The target is the THUMP domain of ribosomal RNA large subunit methyltransferase K/L from Psychromonas ingrahamii.

Target sequence: QGYKVCLWSRFASRVLLKLSEFKVLDSMDLYLGCSNIPWETHFDVDKTFSIDFSGTNDEIRNTQFGALKIKDAIVDRFRKHFDERPNVQKRDADIRFNGRLWKDKATIYLDL

Starting antibody Fv, with each chain numbered sequentially: VH: QVQLVQSGAEVKKPGASVKVSCKASGYTFTSVLINWMRQAPGQGLEWMGWIMPKKDKPTYADKFQGRVTFTLDTSISTAYMELSRLRSDDTAVYYCARVSFSIMVLAYWGQGTLVTVSS VL: DVVMTQSPLSLPVTLGQPASISCRSSQSLSKGTTFDKLHWYLQKPGQSPQLLIYLVSNRASGVPDRFSGSGSGTDFTLKISRVEAEDVGVYYCMQDFQPPYTFGQGTKLEIK

Folding the sequences together gives this model.
């Protein structure tokens, strides 16, 4: 992929590309917000991916459940748009994503 | 705006073929599957299959395998459904449709094409 | 194939009164903790089907709040709290959990 690396600070030790942010009260909100991200422009279906998720709220009570909902959105999008799905790989995935839930707002990043 | 505009009504005899077009606009044609459905008079909707425009790859429901062909002309953002060896029970309104990106559910439908098969 | 069974098939209703339509699937429409892939469509006379409710209970854009959906497992319900003249048409439940995608037989709602 021909991503531009954005280096907006010489003090950052990690580069995260923000893909989307949206209001999230429950797991349906997280799933639907993620469904609208054009995942297929960031990686091909034959690549593996992983999700790290942080934060909780009253309805999304653990981070593993949050990560699972993001994974569901990615897989469903690939299936509904392309009749294929990418595989999850927890270690050494080809592409890594981060989700963060804070004050009922989720922010989704590509980890460069 | 997403639009799917289908070809006009057709009258055919048993044993003939029909080819219905579905012209897409308002989005990148290769970004999403085109689904085909039909609805016989007095009956419900049937899913016939889809075609993946990016790979020109059709998938057919088993009921229609061998009689239906989905094709594309990407230069004019148009999908086609051809049904051969028509029978009177193929009389139906035929629809193309695609999912909405935000909810991943069939939300954009063509206006429908009535195909009448009669002797 | 997943069989979708609607009841009733004919539903005459007095204006302003509630209406209820049942849909039963021959198998679960979810896997694990995923959302049930059950949707409702209205086909008004002479028109293409239009999405009313997606993922059991979410109203599509522009759908009045007198429409609501509920259910889980294999049993699902569409309710109209107060039927209006514009609600006339045939209602279909639909599953896109797995191909072939299948629809219920339809429920024809009429004003008596």
């Amino acid at each position: 992929q021909g991503y531009k690396v954005c280096l907006w600070s010489r003090f950052a030790s990690r580069v995260l590309l923000k893909l989307s942010e949206f209001k999230v009260l429950d797991s349906m909100d997280l799933y639907l917000g993620c469904s609208n991200i054009p995942w297929e422009t960031h990686f091909d279906v034959d690549k593996t991916f992983s999700i790290d998720f942080s934060g909780t709220n009253d309805e999304i009570r653990n981070t593993q459940f949050g990560a699972l909902k993001i994974k569901d959105a990615i897989v469903d999008r690939f299936r509904k748009h392309f009749d294929e799905r990418p595989n999850v790989q927890k270690r050494d995935a080809d592409i890594r994503f981060n989700g963060r839930l804070w004050k009922d707002k989720a922010t989704i990043y590509l980890d460069l | 705006q997403v639009q799917l505009v289908q070809s006009g009504a057709e009258v055919k005899k048993p044993g003939a073929s029909v080819k219905v077009s579905c012209k897409a606009s308002g989005y990148t044609f290769t970004s999403v599957l085109i689904n085909w459905m039909r609805q016989a008079p007095g009956q419900g909707l049937e899913w016939m299959g889809w075609i993946m425009p990016k790979k020109d790859k059709p998938t057919y429901a088993d009921k229609f395998q061998g009689r239906v062909t989905f094709t594309l002309d990407t230069s004019i953002s148009t999908a086609y459904m051809e049904l051969s060896r028509l029978r009177s029970d193929d009389t139906a309104v035929y629809y193309c449709a695609r999912v909405s990106f935000s909810i991943m559910v069939l939300a954009y439908w063509g206006q429908g094409t009535l195909v009448t098969v009669s002797s | 194939d997943v069989v979708m069974t609607q009841s009733p098939l004919s539903l005459p209703v007095t204006l302003g009164q509630p209406a209820s339509i049942s849909c039963r699937s021959s198998q679960s429409l979810s896997k694990g903790t995923t959302f049930d892939k059950l949707h409702w469509y209205l086909q008004k006379p002479g028109q293409s089907p239009q999405l009313l409710i997606y993922l059991v209970s979410n109203r599509a854009s522009g759908v009045p709040d007198r429409f609501s959906g509920s259910g889980s497992g294999t049993d699902f319900t569409l309710k109209i709290s107060r039927v209006e003249a514009e609600d006339v048409g045939v209602y279909y439940c639909m599953q896109d959990f797995q191909p072939p995608y299948t629809f219920g037989q339809g429920t024809k709602l009429e004003i008596k």

All structures and binding effects described here are computed predictions, not measurements.

The first candidate carries light Asn58Arg, which is computed to be slightly favorable. In CDR-L2, asparagine only grazes target Met28. Arginine lies against that methionine and forms salt bridges with target Asp26 and Asp29, suggesting that a long, positive side chain suits this acidic patch. The candidate becomes the parent, the design on which further edits are made and judged.

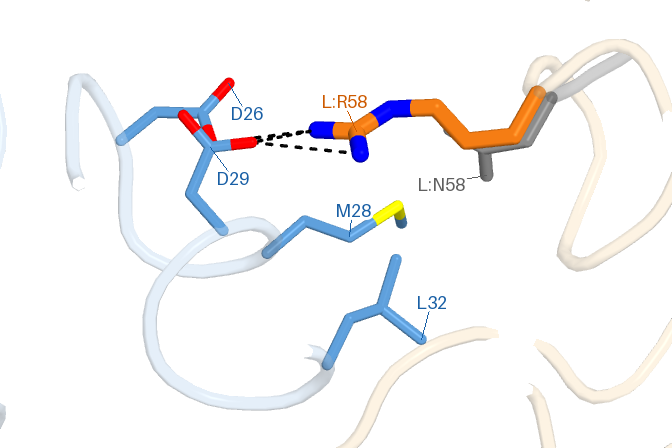
Light Asn58Arg is shown with the old side chain gray, the new one orange, and target Asp26, Met28, Asp29 and Leu32 blue. These views use one predicted model apiece and draw its polar contacts as dashes; the text goes by what most predictions agree on, which may be fewer bonds.

Heavy Met104Trp is computed to be strongly unfavorable. This CDR-H3 methionine nestles among the target's helical residues Tyr31, Ser35, Asp76, Arg77 and Lys80. A rigid indole may be too large for that space, but the tryptophan cannot be placed reliably, so the explanation is tentative. The parent stays.

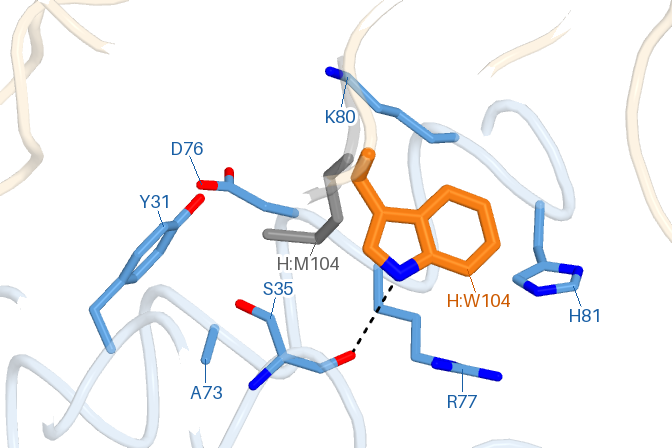
Heavy Met104Trp is shown among target Tyr31, Ser35, Asp76, Arg77 and Lys80.

Together, heavy Met104Thr/light Phe35Leu are computed to be about neutral. Threonine retains only target Asp76 and Lys80 from the methionine's contacts. Leucine, in CDR-L1, keeps target Met28 and Tyr31 but gives up Ser27 and Lys69. Gains elsewhere, including heavy Leu33 and Val99 meeting target Lys80, may offset these losses. Neither edit is kept.

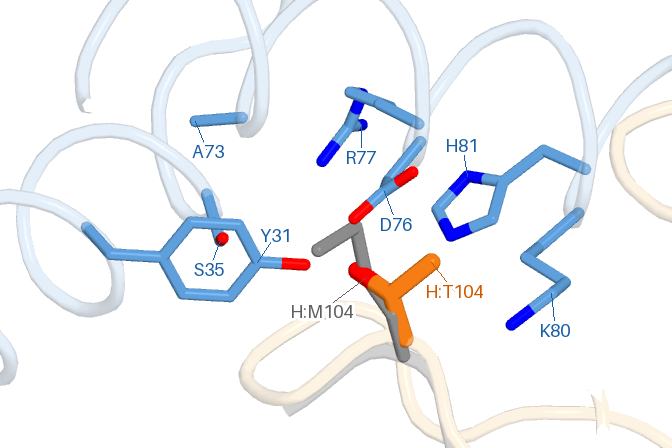
Heavy Met104Thr appears with target Tyr31, Ser35, Asp76, Arg77 and Lys80.

For heavy Lys55Arg/light Arg58Tyr, the computed effect is strongly unfavorable. The new CDR-H2 arginine preserves lysine's salt bridge to target Glu84, though not its packing. Tyrosine still rests on target Met28 but, being uncharged, cannot form the salt bridges to Asp26 and Asp29. That loss is a plausible contributor, although the edits are not separated and heavy Leu33 also loses its backbone hydrogen bond with target His81. The parent is unchanged.

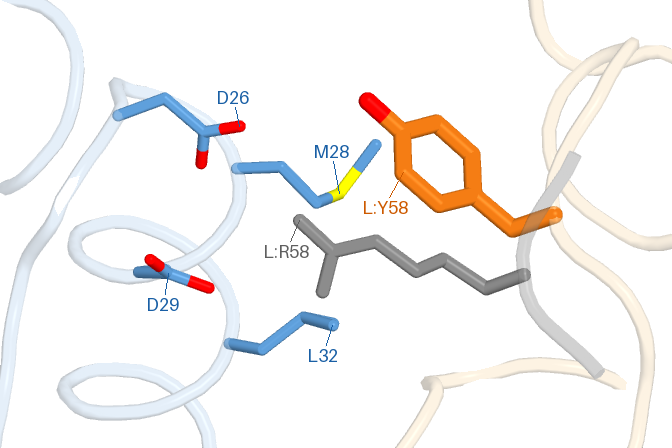
Light Arg58Tyr is drawn beside target Asp26, Met28, Asp29 and Leu32.

Light Thr34Ser is computed to make essentially no difference. Both residues sit at the fringe of target Lys69 and Asp72, so threonine's extra methyl group probably does little at this CDR-L1 position. The candidate is set aside.

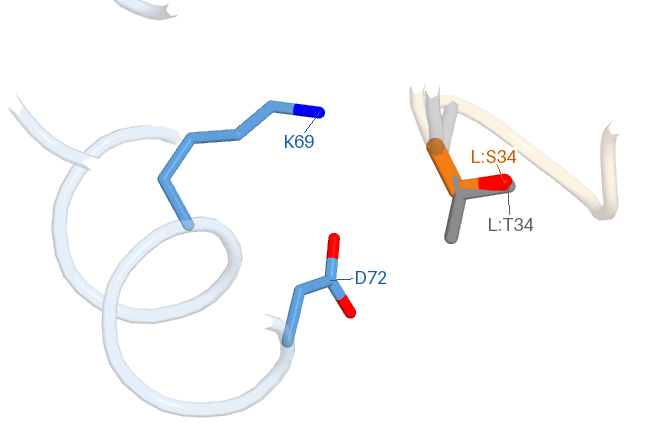
Light Thr34Ser is shown near target Lys69 and Asp72.

The pair heavy Ser102Asn/light Thr34Ser is computed to be slightly favorable. In CDR-H3, asparagine maintains the backbone hydrogen bond to target Ser35, and its longer side chain adds contact with Asp36's amide counterpart, target Asn36. Light Ser34 remains peripheral and is neutral alone, so the heavy edit is the likelier source of the gain. Both edits enter the parent.

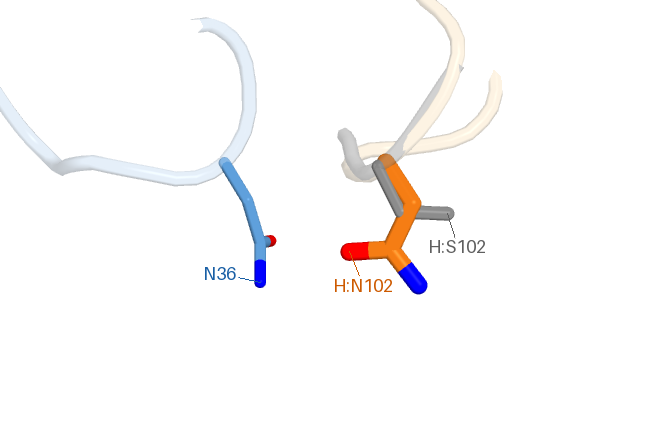
Heavy Ser102Asn appears next to target Asn36.

With heavy Trp50Leu, the candidate is computed to be unfavorable. The CDR-H2 tryptophan both leans on target Asp83 and hydrogen-bonds to it. Leucine has no side-chain donor and scarcely reaches the aspartate, which probably explains the cost. The backbone hydrogen bond between heavy Leu33 and target His81 also disappears. Tryptophan is retained.

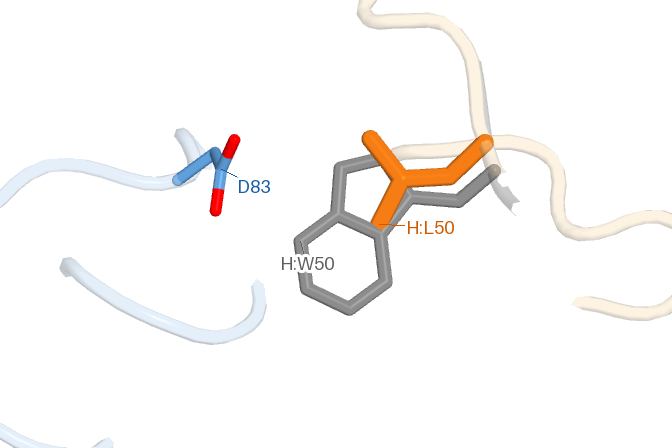
Heavy Trp50Leu is drawn with target Asp83.

Heavy Met104Leu is computed to be favorable. Leucine lets go of target Tyr31 but stays against Ser35, Asp76, Arg77 and Lys80, and it gains a backbone hydrogen bond to Lys80. Taken with the tryptophan and threonine candidates, this suggests a site best filled by a medium-sized hydrophobic side chain, with branched leucine perhaps seating the loop better than flexible methionine. This candidate is the new parent.

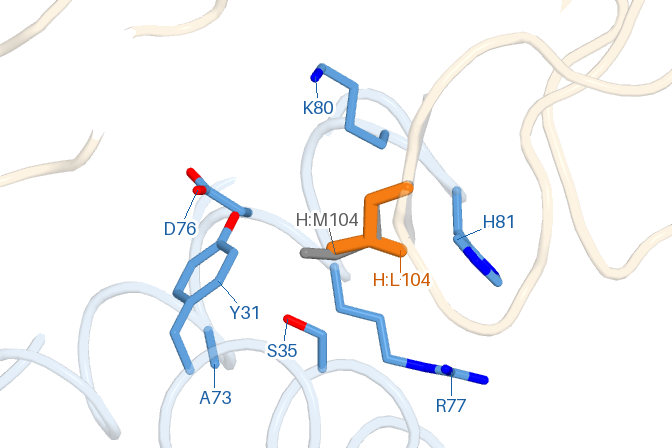
Heavy Met104Leu is shown amid target Tyr31, Ser35, Asp76, Arg77 and Lys80.

The computed effect of light Leu55Val is unfavorable. Leucine in CDR-L2 spans target Met28 and Tyr31, whereas the shorter valine reaches only Met28. Hydrophobic character alone seems insufficient here without the length to cover both residues. The parent keeps leucine.

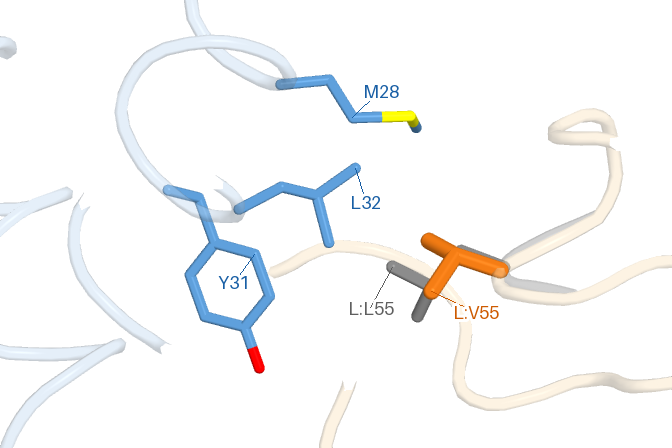
Light Leu55Val appears beside target Met28, Tyr31 and Leu32.

A candidate combining heavy Val99Tyr/light Phe35Ser is computed to be strongly unfavorable. Tyrosine in CDR-H3 contacts target Lys80, as valine does. The light phenylalanine covers target Ser27, Met28, Tyr31 and Lys69, while small, polar serine merely skims Met28 and Lys69. Several CDR-H1 contacts with target His81 vanish too, and heavy Asp56 comes close to the like-charged target Glu84. Lost hydrophobic cover and added bulk could both contribute, and neither edit is carried forward.

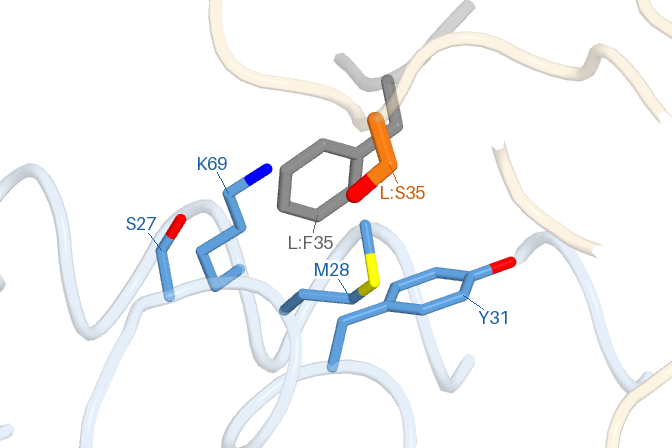
Light Phe35Ser is drawn with target Ser27, Met28, Tyr31 and Lys69.

Heavy Leu33Ala is computed to be unfavorable. This CDR-H1 leucine lies along target Lys80, His81, Phe82 and Asp83, and its backbone hydrogen-bonds to that of His81. Alanine leaves only a faint contact with Lys80, and heavy Trp50 loses its hydrogen bond to target Asp83. The leucine side chain thus appears to help align the polar contacts around it. It stays in the parent.

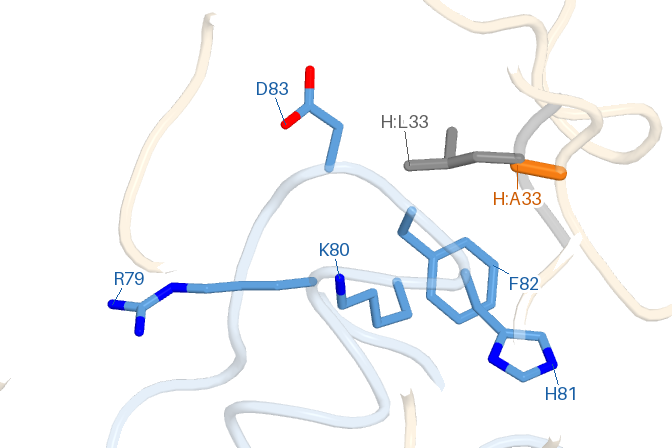
Heavy Leu33Ala is shown along target Arg79 through Asp83.

For heavy Phe101Asp, the computed outcome is slightly favorable. The CDR-H3 phenylalanine rests against target His81, and aspartate replaces that packing with a hydrogen bond. Histidine can donate such a bond to a carboxylate, which may make aspartate a somewhat better partner than an aromatic ring. The edit joins the parent.

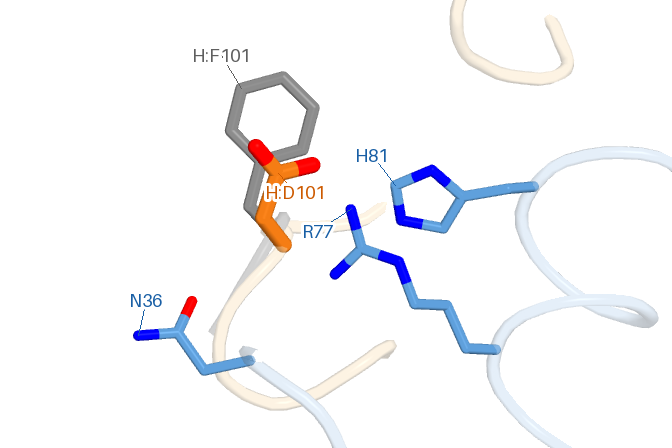
Heavy Phe101Asp appears with target Asn36, Arg77 and His81.

Heavy Leu33Tyr is computed to be strongly unfavorable. Tyrosine still touches target Lys80, His81 and Phe82, and it hydrogen-bonds to the backbone of Phe82 and Asp83. However, leucine's backbone bond with His81 is gone, as are the hydrogen bond from heavy Trp50 to target Asp83 and the salt bridge from heavy Lys55 to target Glu84. The larger ring probably displaces its neighbors, so alanine seems too small here and tyrosine too big. The parent stands.

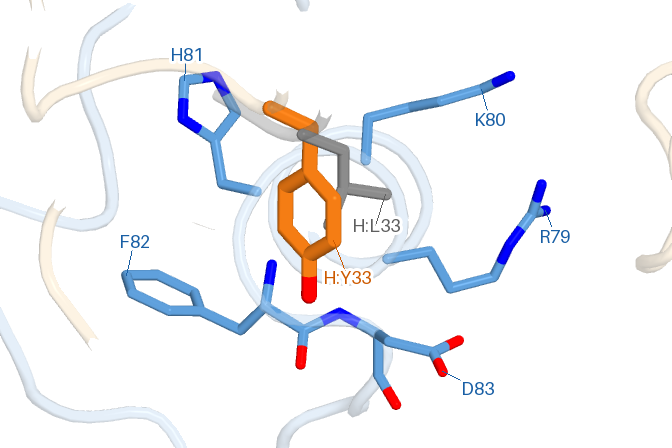
Heavy Leu33Tyr is drawn alongside target Arg79 through Asp83.

The combination heavy Met52Ser/light Pro99Lys is computed to be roughly neutral. Serine in CDR-H2 gives up most of methionine's contact with target Phe82. In CDR-L3, where proline has no consistent contact, lysine just brushes target Asp83. The salt bridge to target Glu84 passes from heavy Lys55 to heavy Lys54, hinting that CDR-H2 adjusts to compensate. These edits are not adopted.

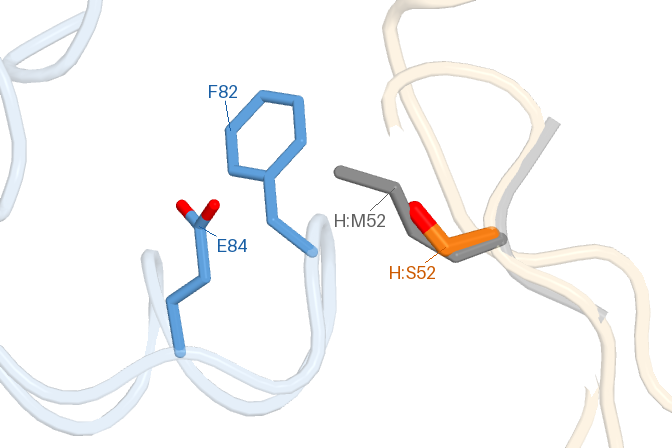
Heavy Met52Ser is shown near target Phe82 and Glu84.

The best design overall carries heavy Phe101Asp/Ser102Asn/Met104Leu and light Thr34Ser/Asn58Arg. Relative to the start, this set is computed to be strongly favorable, and its interface is predicted with confidence.

Final design: VH: QVQLVQSGAEVKKPGASVKVSCKASGYTFTSVLINWMRQAPGQGLEWMGWIMPKKDKPTYADKFQGRVTFTLDTSISTAYMELSRLRSDDTAVYYCARVSDNILVLAYWGQGTLVTVSS VL: DVVMTQSPLSLPVTLGQPASISCRSSQSLSKGTSFDKLHWYLQKPGQSPQLLIYLVSRRASGVPDRFSGSGSGTDFTLKISRVEAEDVGVYYCMQDFQPPYTFGQGTKLEIK

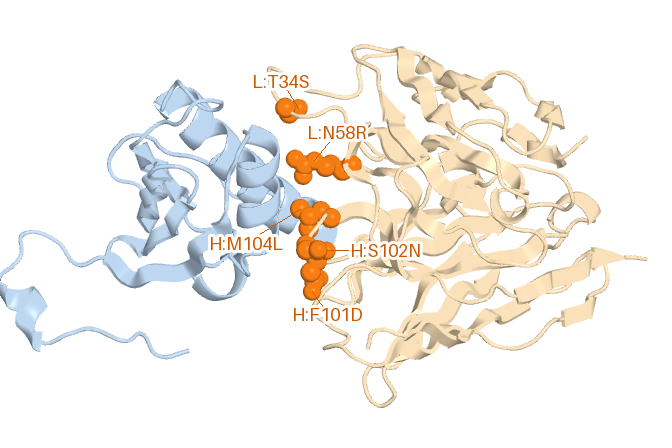
The whole complex is shown with the target pale blue, the binder pale orange, and side chains that differ from the start as orange spheres.

The predictions favor a binder that holds two regions of this target. Along target Lys80 to Glu84, they favor a mid-sized aliphatic heavy Leu33, the indole donor of heavy Trp50 at Asp83, and, modestly, an acceptor such as heavy Asp101 at His81. Complementary charges accompany these, with heavy Lys55 facing target Glu84 and light Asp96 facing target Lys80.

On the adjoining helical surface, they favor heavy Leu104 between target Ser35 and Lys80, heavy Asn102 beside target Asn36, and sizeable hydrophobic residues at light 35 and 55 over target Met28 and Tyr31. Positive light Arg58 meets target Asp26 and Asp29, while light Lys37 pairs with target Asp76. The predictions argue against large aromatics at heavy 33 and 104, and against smaller side chains at heavy 33, heavy 50 and light 55. Less certainly, because the evidence comes from paired edits, they also discourage serine at light 35 and tyrosine at light 58.